Researcher: What surface does this nanobody cover on its target, a LytTR family transcriptional regulator DNA-binding domain-containing protein from Paenibacillus?

Target: MFLSLTKDVEGKSGFYQIKPDDVLYLSHEDGRVLFHLKNEEYTALGSLKYFYAALNASGYRYEKVDRNTVVNMDNVVLIDQNRGMLYFDEKISPYSKSCTIALTNYRSIVKQIMAINPSLIIN

Starting nanobody: QVQLVESGGGSAQPGGSLRLSCAVSGSLSDDIALGWFRQAPGKQRELVARIISSLDVSNYADSVKGRFTISRDNGWNTVYLQSNSLKPEDSAVYYCNVQDFLPNKFPVPQYWGQGTQVTVSS

Predicted starting complex, target first:
Amino acid sequence: MFLSLTKDVEGKSGFYQIKPDDVLYLSHEDGRVLFHLKNEEYTALGSLKYFYAALNASGYRYEKVDRNTVVNMDNVVLIDQNRGMLYFDEKISPYSKSCTIALTNYRSIVKQIMAINPSLIIN
Amino acid sequence: QVQLVESGGGSAQPGGSLRLSCAVSGSLSDDIALGWFRQAPGKQRELVARIISSLDVSNYADSVKGRFTISRDNGWNTVYLQSNSLKPEDSAVYYCNVQDFLPNKFPVPQYWGQGTQVTVSS
Repeated sequence: MFLSLTKDVEGKSGFYQIKPDDVLYLSHEDGRVLFHLKNEEYTALGSLKYFYAALNASGYRYEKVDRNTVVNMDNVVLIDQNRGMLYFDEKISPYSKSCTIALTNYRSIVKQIMAINPSLIIN
Repeated sequence: QVQLVESGGGSAQPGGSLRLSCAVSGSLSDDIALGWFRQAPGKQRELVARIISSLDVSNYADSVKGRFTISRDNGWNTVYLQSNSLKPEDSAVYYCNVQDFLPNKFPVPQYWGQGTQVTVSS
């Protein structure tokens, strides 16, 4: 399955075909929905609620981890408990993509990701 | 305090079997993840197998699927790892681990055993 996403909210970049498997997380930033991949970012019209519902109905495993953040749980490889952060690479650098976990969601998110990813690292 | 004591490690031939046990004592909630990790020299500690009590789910590392089986007694006082078809790559120190998902506790409390050596001859 592919998503047709743009690089700007006006659609001037044209469409790019993106696999949901390659998405790390979604965020709502500066009035837009951003799709964060390893080295790239794309935009779409709509809401986090809409994409959360559509992706999960399509058989993907996305979850709300913070107010403005939805994570692709299949791509989480490390949880830093001291910082409350999810990472998508085993080796963290200052440029590693990450997202926060809200305290109220922490137990549920950690357990769900543990159930999905046996290689998950929890610091 | 929570204490974890591993036993059942030792030497095996390739294709052999070992059964690891972890005795769990102390006060834990009923919402836990209990399992086994291993660490070979020069490598990072990796999950081998775990049971998540509230989800009734068992996970296995891909490298051990079909060969290793995690189990526990009814009271969660002992967790076992039945390790069959052993390979030299399975040689490591095996650690018992529990994470206790206490309400409103951050970070999640985590406890480790001292480890038991498993050596599979090459």

Modeller: Mainly a helical face from L103 to A115, with Q81, G84 and P118 alongside. It offers hydrophobic patches around Y106 and M114, and positive charges at R107 and K111. Both chains are numbered sequentially, without an antibody scheme. All structures and effects on binding here are predicted, not measured.

Researcher: What does D31S/L102Y do to the nanobody?

Modeller: Predicted binding is weaker, and the pose becomes uncertain. D31 in CDR1 forms salt bridges with target R107 and K111, while L102 in CDR3 only grazes R107. Losing the charge is a plausible cause, but this variant cannot separate the mutations.

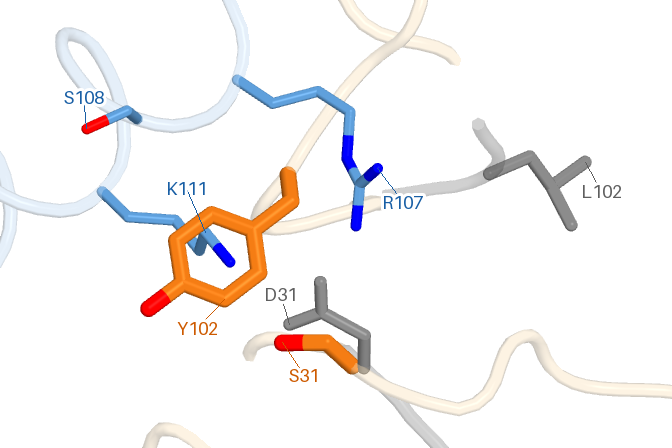
D31S/L102Y overlaid on the earlier pose near target R107, S108 and K111, with old side chains gray, new ones orange and target residues blue. Dashes in these pictures mark polar contacts in a single prediction; a bond that most other predictions lack is treated as absent in the text.

Researcher: And V108I, in CDR3?

Modeller: The modelled interaction gets stronger, making this the working design. Isoleucine keeps the backbone hydrogen bond to target Q81 and the packing on Y106, and also reaches V110, which binder F101 stops touching. The extra carbon probably fills this hydrophobic patch better.

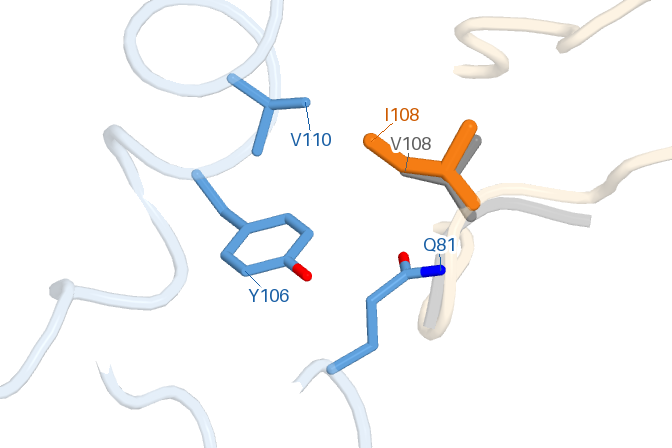
V108I beside target Q81, Y106 and V110.

Researcher: What about N104G in the same loop?

Modeller: Predicted binding is essentially unchanged, so we keep asparagine. It has no consistent target contact, and glycine only brushes target R107. Binder D31 and F101 lose their polar bonds to that arginine, without evident cost.

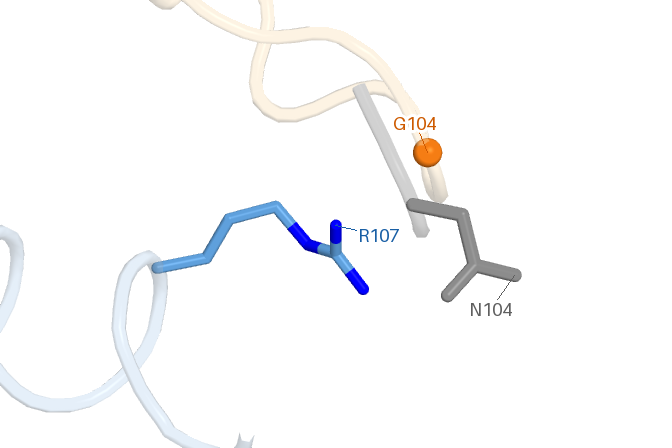
N104G near target R107.

Researcher: How does L102Y/F106I fare?

Modeller: Predicted binding stays level, and neither mutation is kept. Position 102 still hardly meets target R107. Isoleucine retains the phenylalanine's packing on target Q81, L103 and Y106 but misses G84, suggesting that an aromatic ring is not essential there.

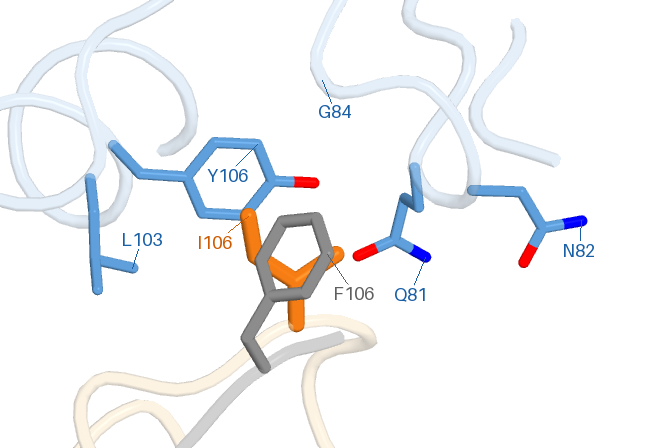
F106I among target Q81, N82, G84, L103 and Y106.

Researcher: What happens with D31R/Q99L?

Modeller: It is expected to hurt badly, and no reliable pose emerges. Q99 in CDR3 only skims target M114 and I122. Arginine at 31 would put positive charge beside target R107 and K111, so repulsion is a likely contributor.

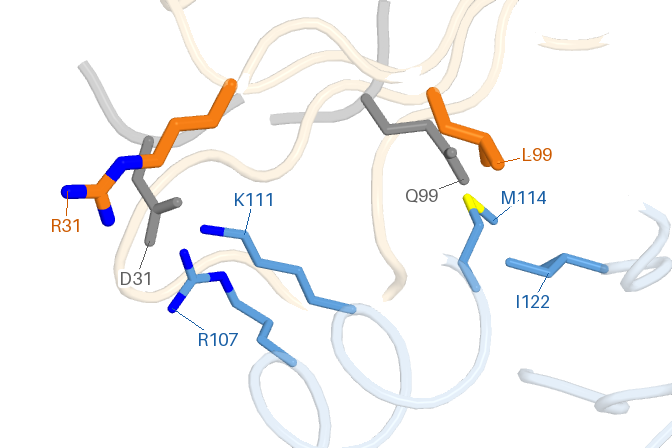
D31R/Q99L with target R107, K111, M114 and I122.

Researcher: And R50D/I52L/L55Y, in CDR2?

Modeller: Predicted binding is much weaker, with no dependable placement. In the working design, R50 rests on target M114, I52 on K111, M114 and A115, and L55 on K111. Changing charge, branching and bulk together may spoil that fit.

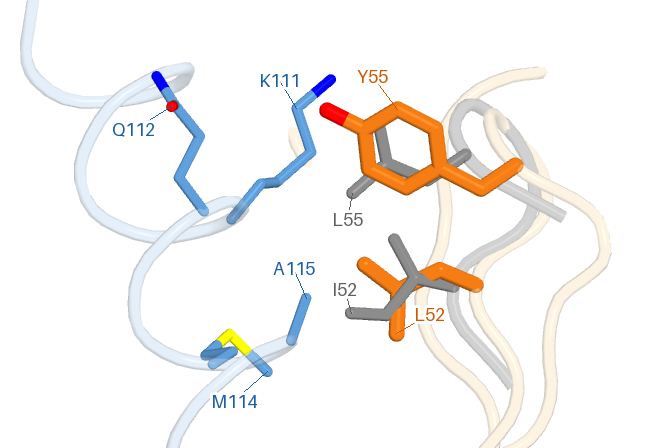
I52L and L55Y overlaid on the earlier pose near target K111, Q112, M114 and A115.

Researcher: What about F101V alone?

Modeller: The modelled interaction weakens and the pose is unresolved. This CDR3 phenylalanine lies against target R107, K111 and M114, with its backbone hydrogen-bonded to R107. Valine is probably too short to span those side chains.

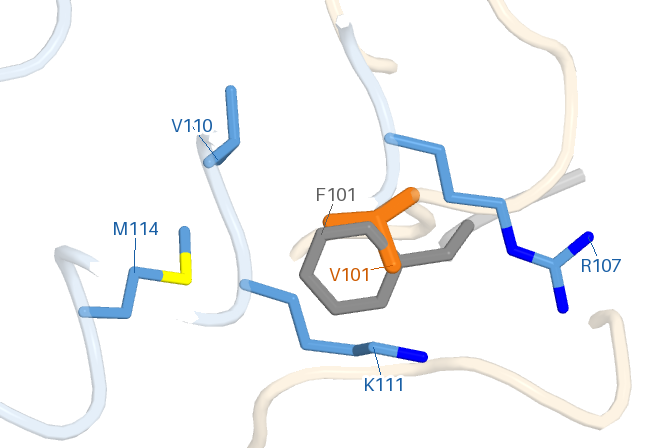
F101V beside target R107, V110, K111 and M114.

Researcher: How about D31N/R50Y/I52L?

Modeller: Predicted binding falls sharply, leaving the pose in doubt. Asparagine lacks the charge for salt bridges with target R107 and K111, while the other mutations reshape two side chains covering M114. Any of them could contribute.

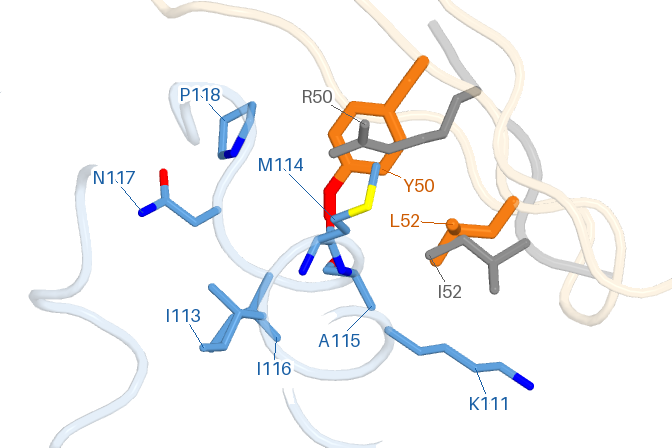
R50Y and I52L near target K111, M114, A115 and P118.

Researcher: And R50I/I108F?

Modeller: That is expected to hurt, and the nanobody has no clear placement. Isoleucine shortens the side chain lying on target M114. Phenylalanine might crowd target Y106 and V110, where I108 fits, but the two effects cannot be separated.

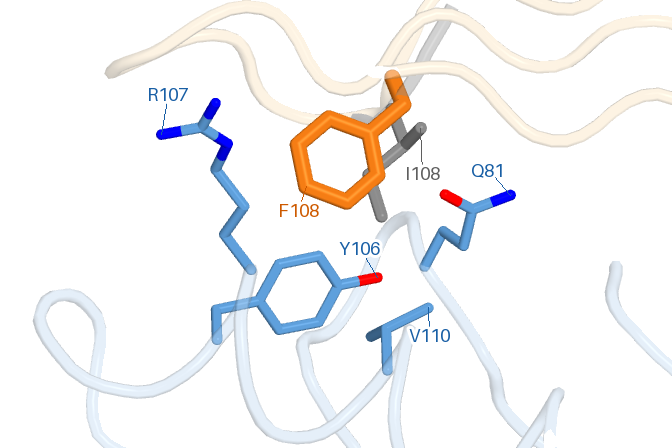
I108F beside target Q81, Y106, R107 and V110.

Researcher: What does D31S do by itself?

Modeller: Predicted binding is weaker, without a trustworthy pose. This isolates position 31: neutral serine cannot replace the salt bridges to target R107 and K111. Together with the asparagine and arginine variants, it suggests a need for negative charge.

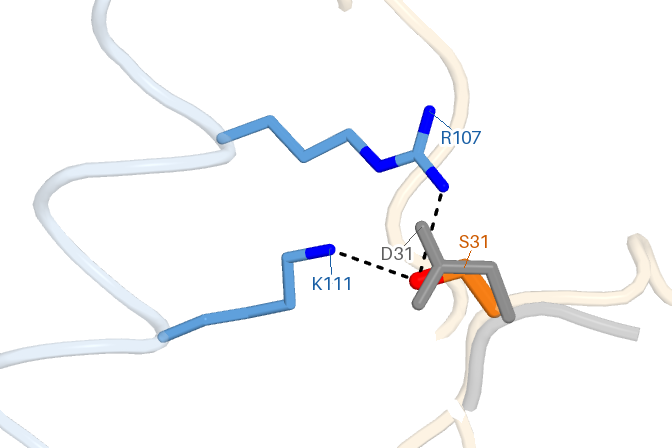
D31S near target R107 and K111.

Researcher: What about R50S/P103T/F106Y?

Modeller: The modelled interaction gets far weaker, and its geometry is uncertain. Serine removes most of the side chain covering target M114. Binder P103 scarcely reaches target R107, and tyrosine adds a hydroxyl to the ring packed against target L103 and Y106. No single cause is isolated.

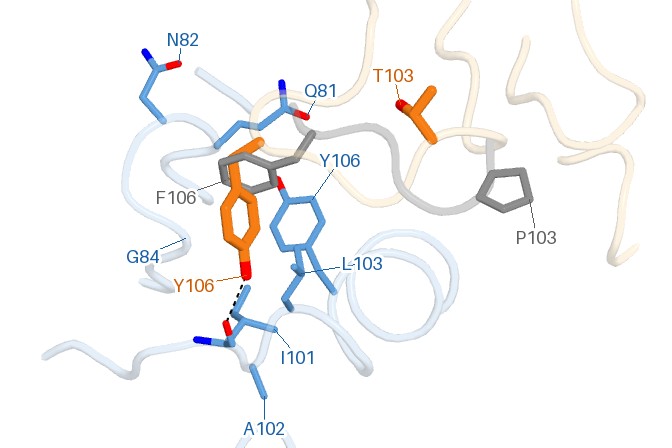
F106Y and P103T, with target Q81, G84, I101, L103 and Y106.

Researcher: And R50V/N59I/I108T?

Modeller: It is expected to hurt greatly, again with no settled pose. Isoleucine cannot make the hydrogen bond from CDR2's N59 to the target A115 backbone, and threonine brings polarity to the patch at target Y106 and V110. Every variant replacing R50 has weakened predicted binding, though always alongside other mutations.

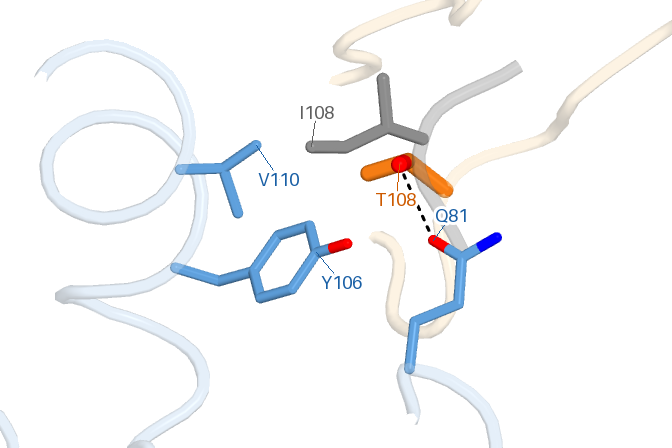
I108T beside target Q81, Y106 and V110.

Researcher: How does L102P/P103E/P107L fare?

Modeller: Predicted binding is stronger, and all three enter the working design. E103 packs against target R107 and forms a salt bridge with it, a plausible but unisolated source of the gain. P102 still only grazes that arginine, and L107 keeps the contact with target Q81. Moving the prolines may also reshape CDR3: binder F106 gains a backbone hydrogen bond to target Y106, and I108 reaches target I122.

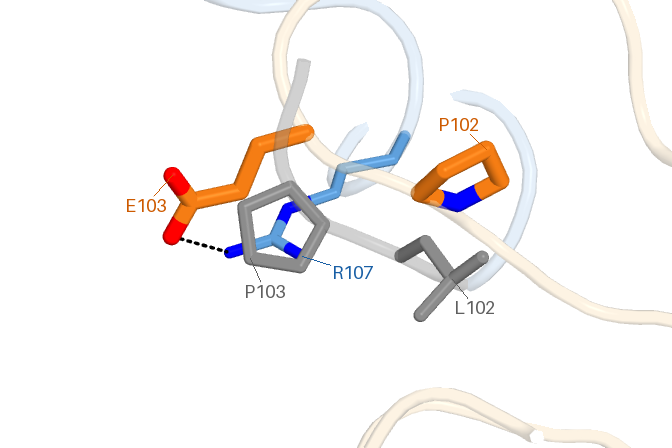
P103E and L102P near target R107.

Researcher: What about K105T, also in CDR3?

Modeller: It is expected to help, so it is carried forward. Lysine and threonine both make only glancing contact with target L103 and Y106, so the contacts do not explain the gain.

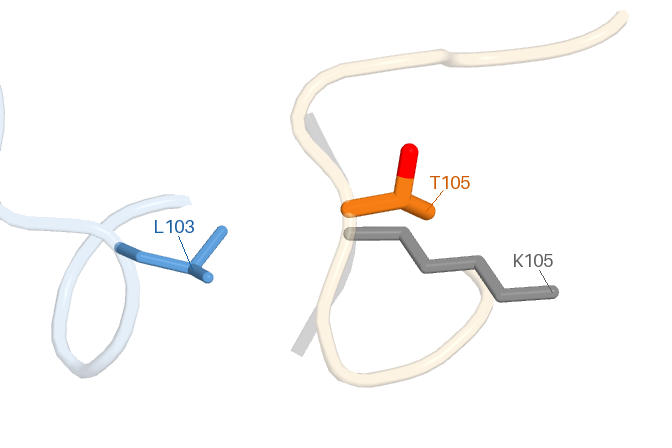
K105T near target L103.

Researcher: And F106Y/L107K?

Modeller: The modelled interaction strengthens, and both join the working design. The new tyrosine gives up packing on target Q81 but keeps G84, L103 and Y106, and adds hydrogen bonds to the target backbone at I101 and L103. Lysine still touches target Q81 and hydrogen-bonds to N82. Both seem to satisfy polar groups bordering the hydrophobic patch, so F106Y need not have caused the earlier loss with R50S/P103T.

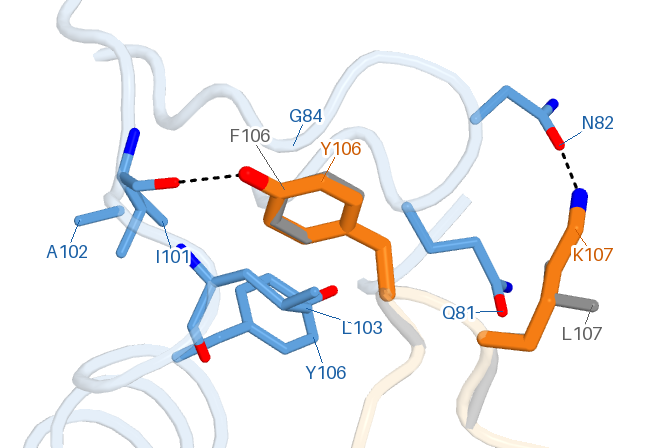
F106Y/L107K among target Q81, N82, G84, I101, L103 and Y106.

Researcher: What does Q99L/N104G do?

Modeller: Predicted binding gets stronger, and both are kept. Leucine packs on target M114, which glutamine hardly reached, while position 104 remains marginal beside target L103. Binder N59 gains contact with target P118, and R50 loses a hydrogen bond to the M114 backbone. N104G alone made no difference on an earlier design, so leucine's hydrophobic contact is the likelier cause. That would also point to D31R in the earlier D31R/Q99L loss.

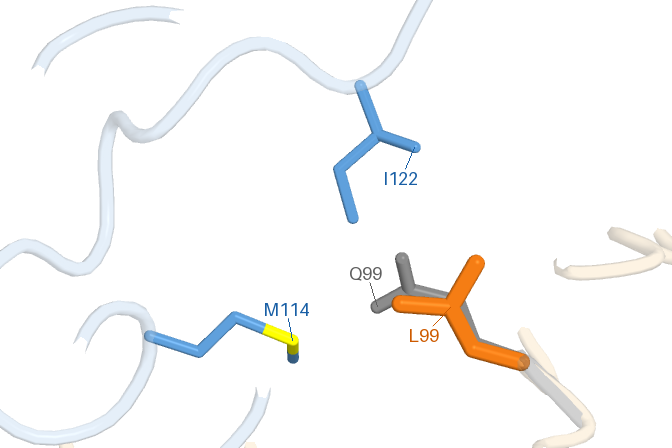
Q99L beside target M114 and I122.

Researcher: Which design is best overall?

Modeller: The one just reached, with a confidently modelled interface and far stronger predicted binding than the start. Its mutations, Q99L/L102P/P103E/N104G/K105T/F106Y/P107K/V108I, all lie in CDR3.

Final nanobody: QVQLVESGGGSAQPGGSLRLSCAVSGSLSDDIALGWFRQAPGKQRELVARIISSLDVSNYADSVKGRFTISRDNGWNTVYLQSNSLKPEDSAVYYCNVLDFPEGTYKIPQYWGQGTQVTVSS

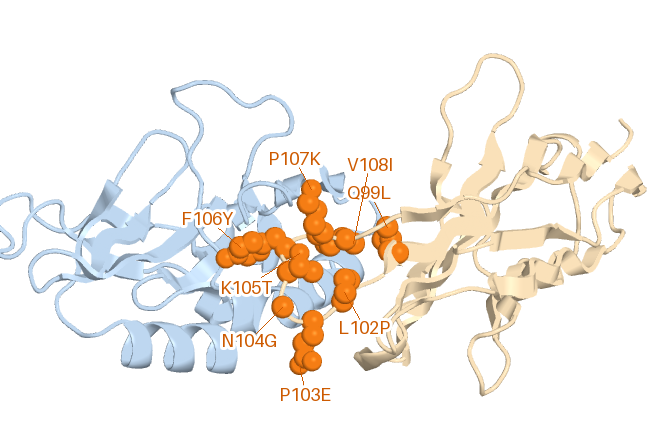
The final complex, with the target pale blue, the binder pale orange and side chains that differ from the start as orange spheres.

Researcher: So what does this target want from a binder?

Modeller: The predictions favor acidic side chains facing target R107 and K111: binder D31, and probably E103. Along the helix, they favor a large ring at binder 101, isoleucine at 108 against target Y106 and V110, and probably leucine at 99 against M114. At the edge, binder Y106 and K107 together supply hydrogen bonds to the target's backbone and N82.

They also favor leaving R50, I52, L55 and N59 in place over the target's K111 to P118 stretch, though that evidence comes from combined mutations. Avoid neutralizing or reversing the charge at binder 31 or shrinking 101 to valine, and be wary of bulky or polar replacements at 108.